Designing a nanobody against a firefly DUF4806 protein

The target is a DUF4806 domain-containing protein from Photinus pyralis.

Target sequence: MERQLTENPDLKKFMVSYCSSFGGHKVDEVTKIILKKLLSNKLAGNYSWLGAKKKMSFSGLQIAEVILSAVKRNKSLVGATEKDVIDSIKNWLRHAAARYSNQCKKNQNQEIQ

Starting nanobody, numbered sequentially along the chain: QVQLVESGGGLVQAGGSLRLSCAASGRPYRAGAMGWFRQAPGKEREIVGAIITYDGETYYADSVRGRVTISRDYAQNTVYLQMNSLKPEDTAVYYCAATPGFNVELFLDESNIDYWGQGTQVTVSS

Folding the sequences together gives this model.
Amino acid sequence: MERQLTENPDLKKFMVSYCSSFGGHKVDEVTKIILKKLLSNKLAGNYSWLGAKKKMSFSGLQIAEVILSAVKRNKSLVGATEKDVIDSIKNWLRHAAARYSNQCKKNQNQEIQ
Amino acid sequence: QVQLVESGGGLVQAGGSLRLSCAASGRPYRAGAMGWFRQAPGKEREIVGAIITYDGETYYADSVRGRVTISRDYAQNTVYLQMNSLKPEDTAVYYCAATPGFNVELFLDESNIDYWGQGTQVTVSS
Repeated sequence: MERQLTENPDLKKFMVSYCSSFGGHKVDEVTKIILKKLLSNKLAGNYSWLGAKKKMSFSGLQIAEVILSAVKRNKSLVGATEKDVIDSIKNWLRHAAARYSNQCKKNQNQEIQ
Repeated sequence: QVQLVESGGGLVQAGGSLRLSCAASGRPYRAGAMGWFRQAPGKEREIVGAIITYDGETYYADSVRGRVTISRDYAQNTVYLQMNSLKPEDTAVYYCAATPGFNVELFLDESNIDYWGQGTQVTVSS
């Protein structure tokens, strides 16, 4: 995904536009919808915002730029700040392992290969 | 916008095989994940499987595990569903589905799907 966004500016512009179209009135709600579209819980567990404790850094990713740009362009979120979005991302990444564990319990009758 | 065109449905005898195709028109990288659903007569539509177009990560429902394979052709913007050892209970309308998102987990809930094909009938006779 990162390579595709880096090598294809038209794809990056498209993803910003797509992610900016989601409804909602709260920054946290919209940010979580975008994150769910872009990352599985399993993959998200490998990241923290700045890459602490052997995790990969999310802040340097093209995906992070897509999220920040998409929320800024979302006309339903007047007054949203970059800090609000970053705080939502941090929280969502921090709980990814717990979400993945819960997902695995619910999917005991369906296997993910 | 992505538009999806299914093909390859039809009548097949039990134990046979069938390969469905779904061609995505438009830009291929805007369909980040693609997959297949099916709806048998009188039943709710259910997931069959999904694939991430750029890396080939797949998901298969337990009901079809070991009997189906999802693959992709980047040059033709096409995904395939190869079905083997077909049973009468595999009789259904099969739908192609796609999202710009890059997450196969989106296919666990139909509300996450952005684009749907019109469906192709698969009938497995005994």

All structures and binding outcomes here come from computation, and none has been measured.

Mutant 1. With the nanobody's Pro100 changed to Trp, predicted binding comes out far weaker than for the starting design. This CDR3 proline rests against the target's Phe14 and Tyr18, whereas the mutant finds no reliable pose. Tryptophan may be too bulky here, or the loop may need proline's rigidity. The starting design remains the current lead.

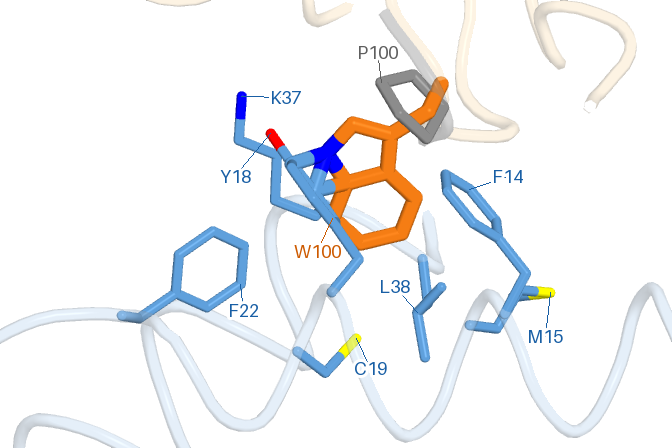
Pro100 to Trp near the target's Phe14, Tyr18 and Lys37, with the old side chain gray, the new one orange and target residues blue. Each close-up shows one of several predicted models, with close polar atoms joined by dashes; the text goes by what most predictions agree on, which may be fewer bonds.

Mutant 2. On this prediction, changing Thr99 to Ile and Leu108 to Thr would make binding much weaker. These CDR3 residues only graze the target's Tyr18 and Asn107, respectively, yet the mutant has no dependable placement. Such light contacts do not explain the loss, and neither change is kept.

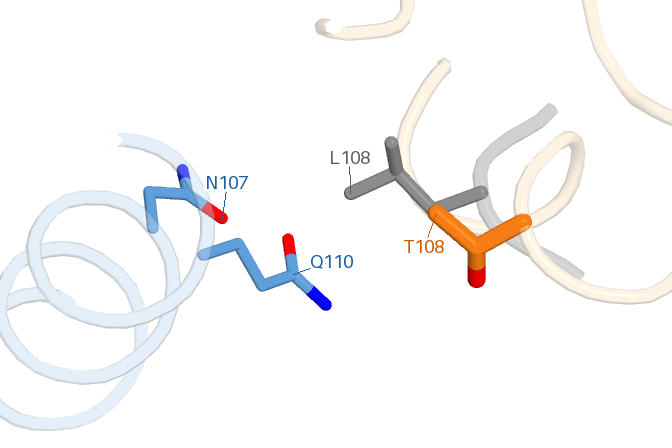
Leu108 to Thr, with the target's Asn107 and Gln110.

Mutant 3. In the Glu105 to His mutant, the predicted bond with the target is far weaker than in the current lead. This CDR3 glutamate lies against the target's Ser40 and Gln103, hydrogen bonding to Gln103 and the Asn41 backbone. Histidine yields no trustworthy pose, perhaps because its ring fits this polar patch poorly.

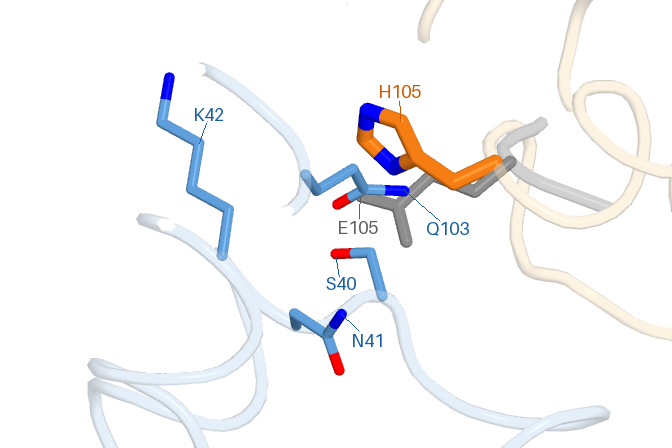
Glu105 to His, with the target's Ser40, Asn41, Lys42 and Gln103.

Mutant 4. Against the target, the mutant combining Thr58 to Ser and Asn112 to Asp is predicted to perform better than the current lead. Position 58, in CDR2, makes no lasting contact either way. In CDR3, Asp112 keeps the backbone hydrogen bond to the target's Lys37 and adds packing and a salt bridge with Lys36, while Glu105 gains contact with the target's Asn41. The charge pairing is a plausible cause, though the changes are not tested separately. Both enter the new lead.

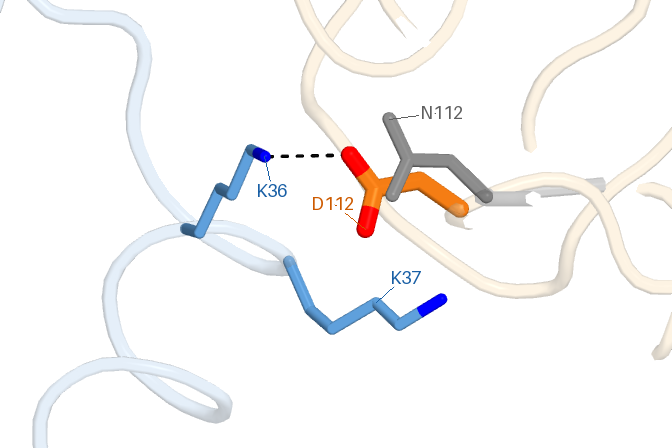
Asn112 to Asp, with the target's Lys36 and Lys37.

Mutant 5. With Tyr29 changed to Phe, predicted binding comes out weaker than for the current lead. This CDR1 tyrosine sits against the target's Asp10, Leu11 and Phe14, but phenylalanine holds no stable contact. The nanobody's Ala31 meets Phe14 in place of Arg30, and Glu105 loses its packing against the target's Asn41. Tyrosine's hydroxyl may help seat the ring, and Tyr29 stays.

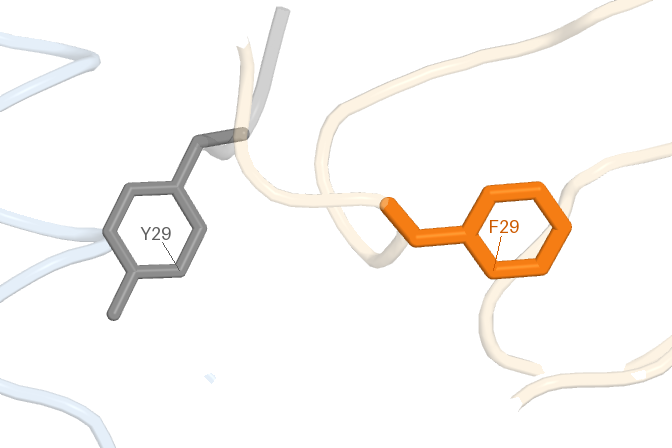
Tyr29 to Phe, with the old binder laid onto the new pose and no target residue close enough to draw.

Mutant 6. On this prediction, changing Glu105 to Tyr would leave binding about the same. Tyrosine still touches the target's Ser40 and Gln103 but gives up the hydrogen bonds to Gln103 and the backbone of Asn41 and Lys42. The nanobody's Phe102 and Leu108 also lose some packing. Those bonds therefore seem dispensable, and the contacts do not explain why tyrosine is tolerated when histidine is not. The lead keeps Glu105.

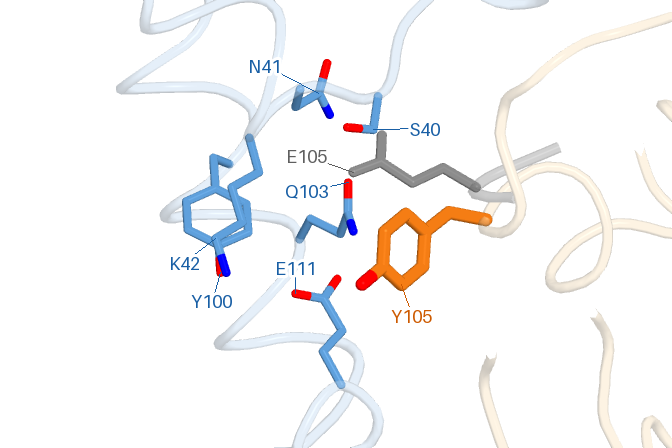
Glu105 to Tyr, with the target's Ser40, Asn41, Lys42 and Gln103.

Mutant 7. In the Tyr29 to Trp mutant, the modelled bond with the target is weaker than in the current lead. Tryptophan still reaches the target's Leu11 and Phe14 but loses Asp10. A larger ring apparently cannot replace tyrosine's fit where this hydrophobic patch meets a polar edge, and the change is dropped.

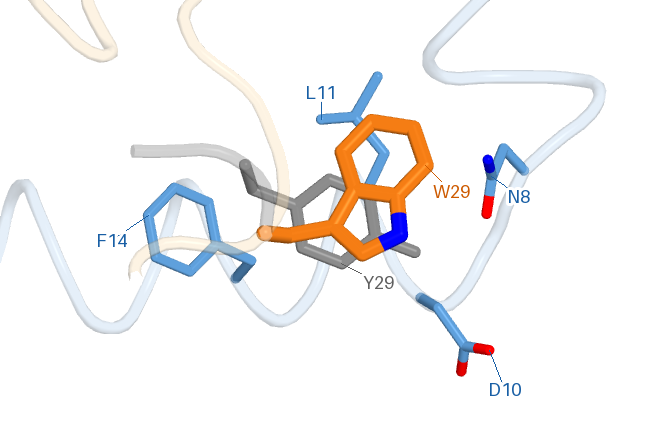
Tyr29 to Trp, with the target's Asn8, Asp10, Leu11 and Phe14.

Mutant 8. Against the target, the mutant combining Tyr59 to Gly and Leu108 to Ile is predicted to perform far worse than the current lead. Tyr59, in CDR2, only brushes the target's Asn107, while Leu108 rests on its Gln103. The mutant has no convincing pose. Glycine could loosen CDR2, or isoleucine's branching could disturb CDR3, but the two effects cannot be separated.

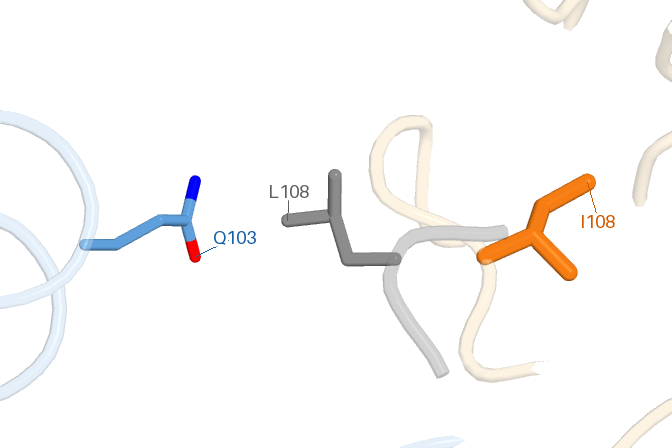
Leu108 to Ile beside the target's Gln103, with the mutant laid onto the earlier design's pose.

Mutant 9. With Tyr29 changed to Glu and Thr99 to Gly, predicted binding comes out much weaker than for the current lead. No reliable pose emerges. The changes remove both the ring that covers the target's Asp10, Leu11 and Phe14 and the threonine that now hydrogen bonds to its Lys37. A negative charge near Asp10 may add to the cost.

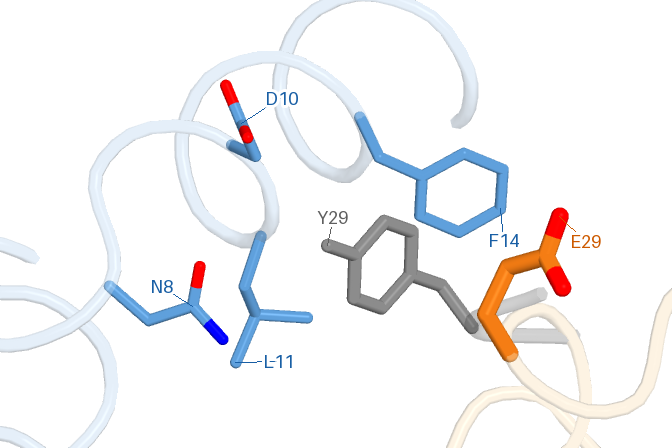
Tyr29 to Glu near the target's Asp10, Leu11 and Phe14, with the mutant laid onto the earlier design's pose.

Mutant 10. On this prediction, changing Tyr29 to Trp and Leu106 to Arg would make binding far weaker. In the lead, Leu106 of CDR3 lies against the target's Lys36 and Lys37; the mutant cannot be placed with confidence. Trp29 alone costs less, so arginine probably adds harm, plausibly by bringing positive charge to two lysines.

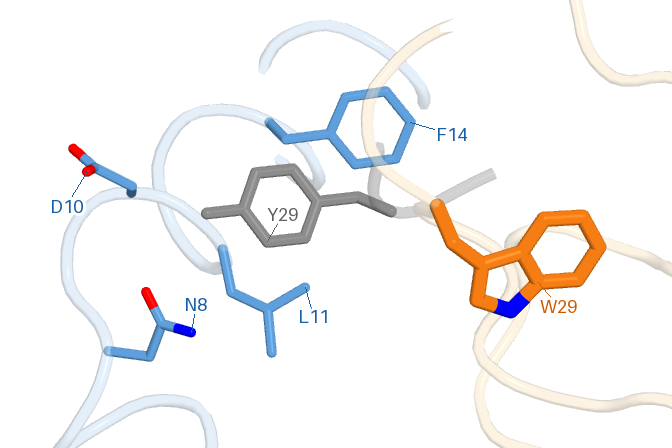
Tyr29 to Trp near the target's Asp10, Leu11 and Phe14, with the mutant laid onto the earlier design's pose.

Mutant 11. In the Arg30 to Ile mutant, the predicted bond with the target is stronger than in the current lead. This CDR1 arginine leans on the target's Phe14, which isoleucine only skims, so the contacts do not explain the gain. Removing a flexible, charged side chain beside a hydrophobic patch may help. Ile30 joins the lead.

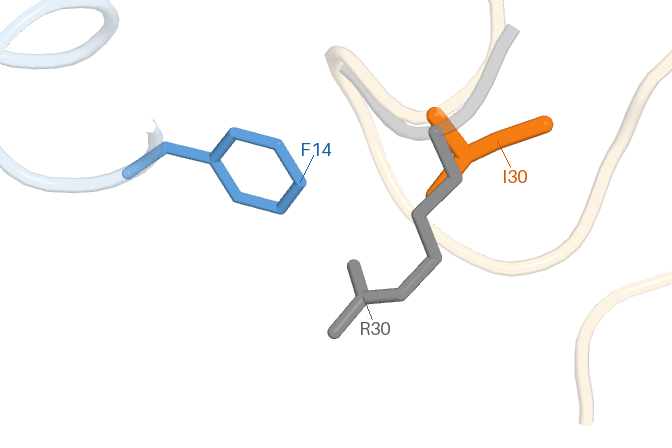
Arg30 to Ile, with the target's Phe14.

Mutant 12. Against the target, the mutant combining Gly32 to Ile and Leu108 to Phe is predicted to perform worse than the current lead. Gly32, in CDR1, has no persistent contact, and isoleucine just reaches the target's Leu11 and Met15. Phe108 rests on the target's Gln103, as leucine does. Replacing glycine might strain the loop, though the contacts identify no clear cause. The pair is set aside.

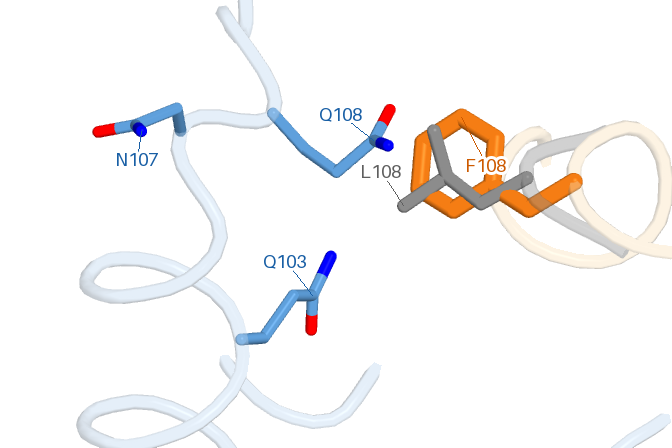
Leu108 to Phe, with the target's Gln103, Asn107 and Gln108.

Mutant 13. With Phe102 changed to His and Asp112 to Leu, predicted binding comes out about equal to the current lead. In CDR3, His102 keeps the contact with the target's Met1 and the backbone bond to Lys37, trading Leu11 packing for a hydrogen bond to Gln4. Leu112 retains its own backbone bond to Lys37 but loses the Lys36 salt bridge. The pose shifts, so gains and losses may offset each other. The lead is unchanged.

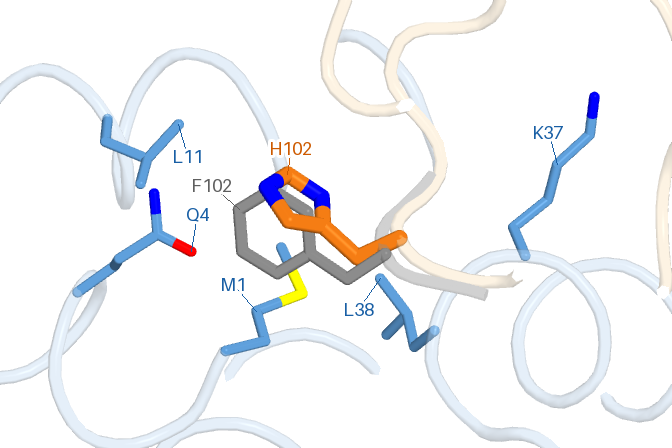
Phe102 to His, with the target's Met1, Gln4, Leu11 and Lys37.

Mutant 14. On this prediction, changing Ile52 to Val and Leu108 to Phe would make binding stronger. Position 52, in CDR2, has no regular target contact before or after. Phe108 keeps the contact with the target's Gln103, and Tyr29 gains one with its Asn8. Since Phe108 also appears in mutant 12, its companion change seems to matter, and valine may subtly adjust how the loops sit. Both changes are carried forward.

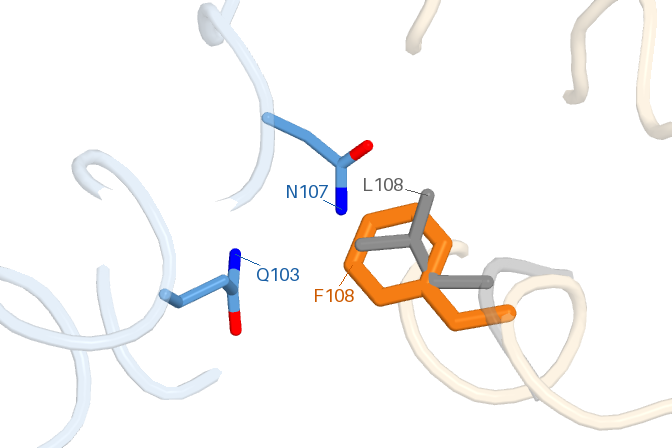
Leu108 to Phe, with the target's Gln103 and Asn107.

Mutant 15. In the mutant combining Gly101 to Asn and Phe102 to Tyr, the modelled bond with the target is far weaker than in the current lead. Gly101 scarcely meets the target's Tyr18 and Lys37; asparagine presses on both and hydrogen bonds to Tyr18. Asp112 also gains a salt bridge with Lys37. However, Phe102 in the lead nestles among the target's Met1, Leu5, Met15 and Leu38, and tyrosine keeps only Met1 of these. Tyr29 loses its hydrogen bond to the target's Asn8 too. The new polar contacts apparently cannot repay these losses.

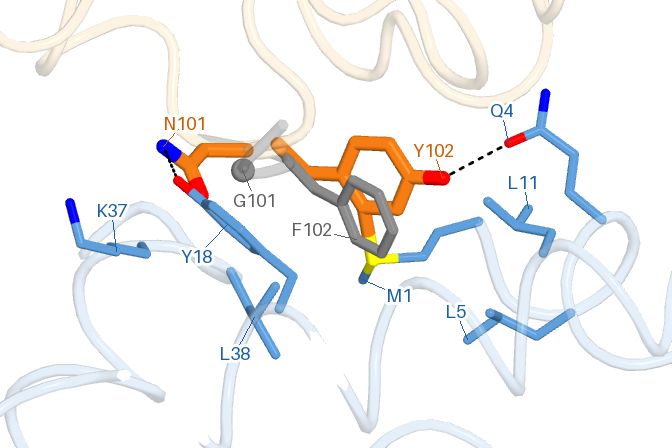
Gly101 to Asn and Phe102 to Tyr, with the target's Met1, Leu5, Tyr18, Lys37 and Leu38.

Mutant 16. Against the target, the Phe102 to Arg mutant is predicted to perform far worse than the current lead. Arginine touches the target's Met1 and Leu43 but loses Leu5, Met15, Leu38 and the backbone bond to Lys37. The nanobody's Pro100 picks up Met15, while Tyr29 lets go of Asn8 and Phe14. A long, charged side chain probably suits this greasy site poorly.

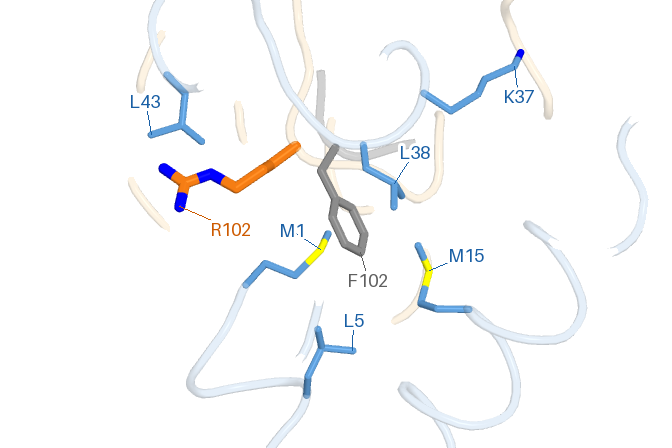
Phe102 to Arg, with the target's Met1, Leu5, Met15, Leu38 and Leu43.

Mutant 17. With Tyr29 changed to Glu and Gly101 to Ser, predicted binding comes out much weaker than for the current lead. Glu29 retains the target's Leu11 and Phe14 but loses Asn8 and Asp10. Ser101 hydrogen bonds to the target's Lys37 backbone, and Tyr54 and Glu105 gain bonds to the target's backbone too. Yet Phe102 slips off the target's Leu5 and Met15, and Tyr54 off Leu11. Again, extra hydrogen bonds do not seem to replace hydrophobic packing.

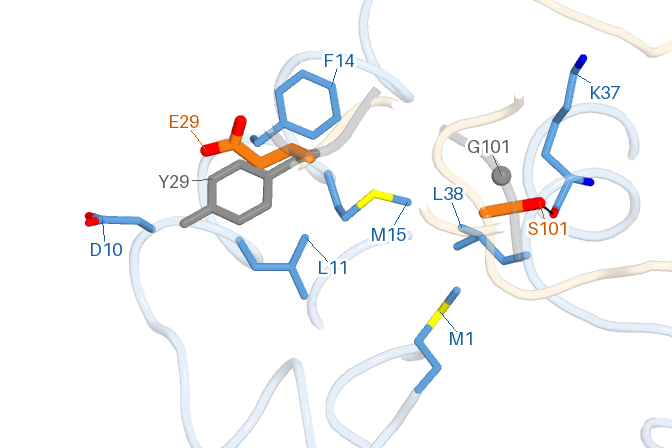
Tyr29 to Glu and Gly101 to Ser, with the target's Asp10, Leu11, Phe14 and Lys37.

Mutant 18. On this prediction, changing Tyr29 to Thr would make binding weaker. Tyrosine hydrogen bonds to the target's Asn8 and spans Asp10, Leu11 and Phe14, whereas threonine just grazes Leu11. Tyr54 also loses the target's Leu11, and Phe102 its Leu5. A hydroxyl without the ring's reach appears insufficient, so Tyr29 stays.

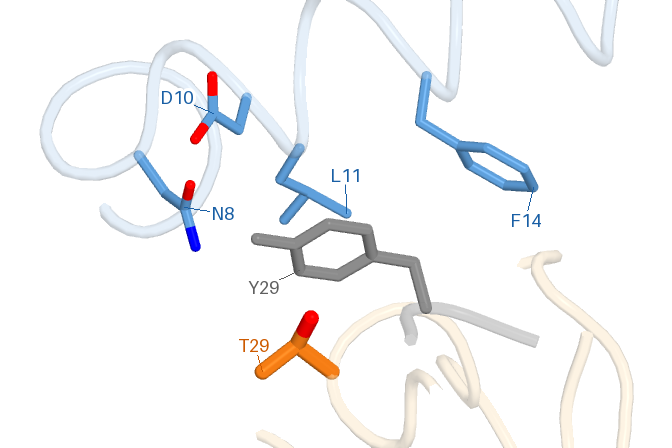
Tyr29 to Thr, with the target's Asn8, Asp10, Leu11 and Phe14.

The best design overall is mutant 14, which carries Arg30 to Ile, Ile52 to Val, Thr58 to Ser, Leu108 to Phe and Asn112 to Asp. It is predicted to bind far better than the starting nanobody, with a confidently modelled interface.

Final sequence: QVQLVESGGGLVQAGGSLRLSCAASGRPYIAGAMGWFRQAPGKEREIVGAIVTYDGESYYADSVRGRVTISRDYAQNTVYLQMNSLKPEDTAVYYCAATPGFNVELFFDESDIDYWGQGTQVTVSS

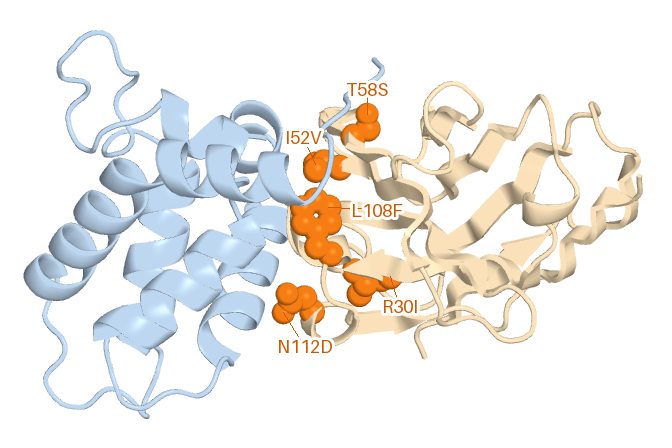
The whole final complex, with the target pale blue, the binder pale orange and side chains that differ from the start as orange spheres.

The predictions favor a binder that covers the target's hydrophobic residues with closely fitting rings. Phe102 sits among the target's Met1, Leu5, Met15 and Leu38, the compact Pro100 against Phe14 and Tyr18, and Tyr54 against Met1, Gln4 and Leu11. At binder position 29, tyrosine is preferred to every substitute tried, and at position 30, isoleucine to arginine.

Around the target's Lys36 and Lys37, the predictions favor uncharged Leu106 and acidic Asp112, though the salt bridge is not shown to be essential. The nanobody's Asn103 bonds to the target's backbone at Lys36 and Leu39, and Asp114 to Tyr18; neither is varied here. Beside the target's Gln103, binder position 105 accepts glutamate or tyrosine, and position 108 leucine or, alongside Val52, phenylalanine.

The predictions argue against tryptophan at binder position 100, histidine at 105, and arginine at 102 and probably 106. Replacing Gly32, Thr99 or Gly101 also fares poorly, though only in paired changes. More generally, they discourage adding hydrogen bonds at the expense of the hydrophobic packing around Tyr29 and Phe102.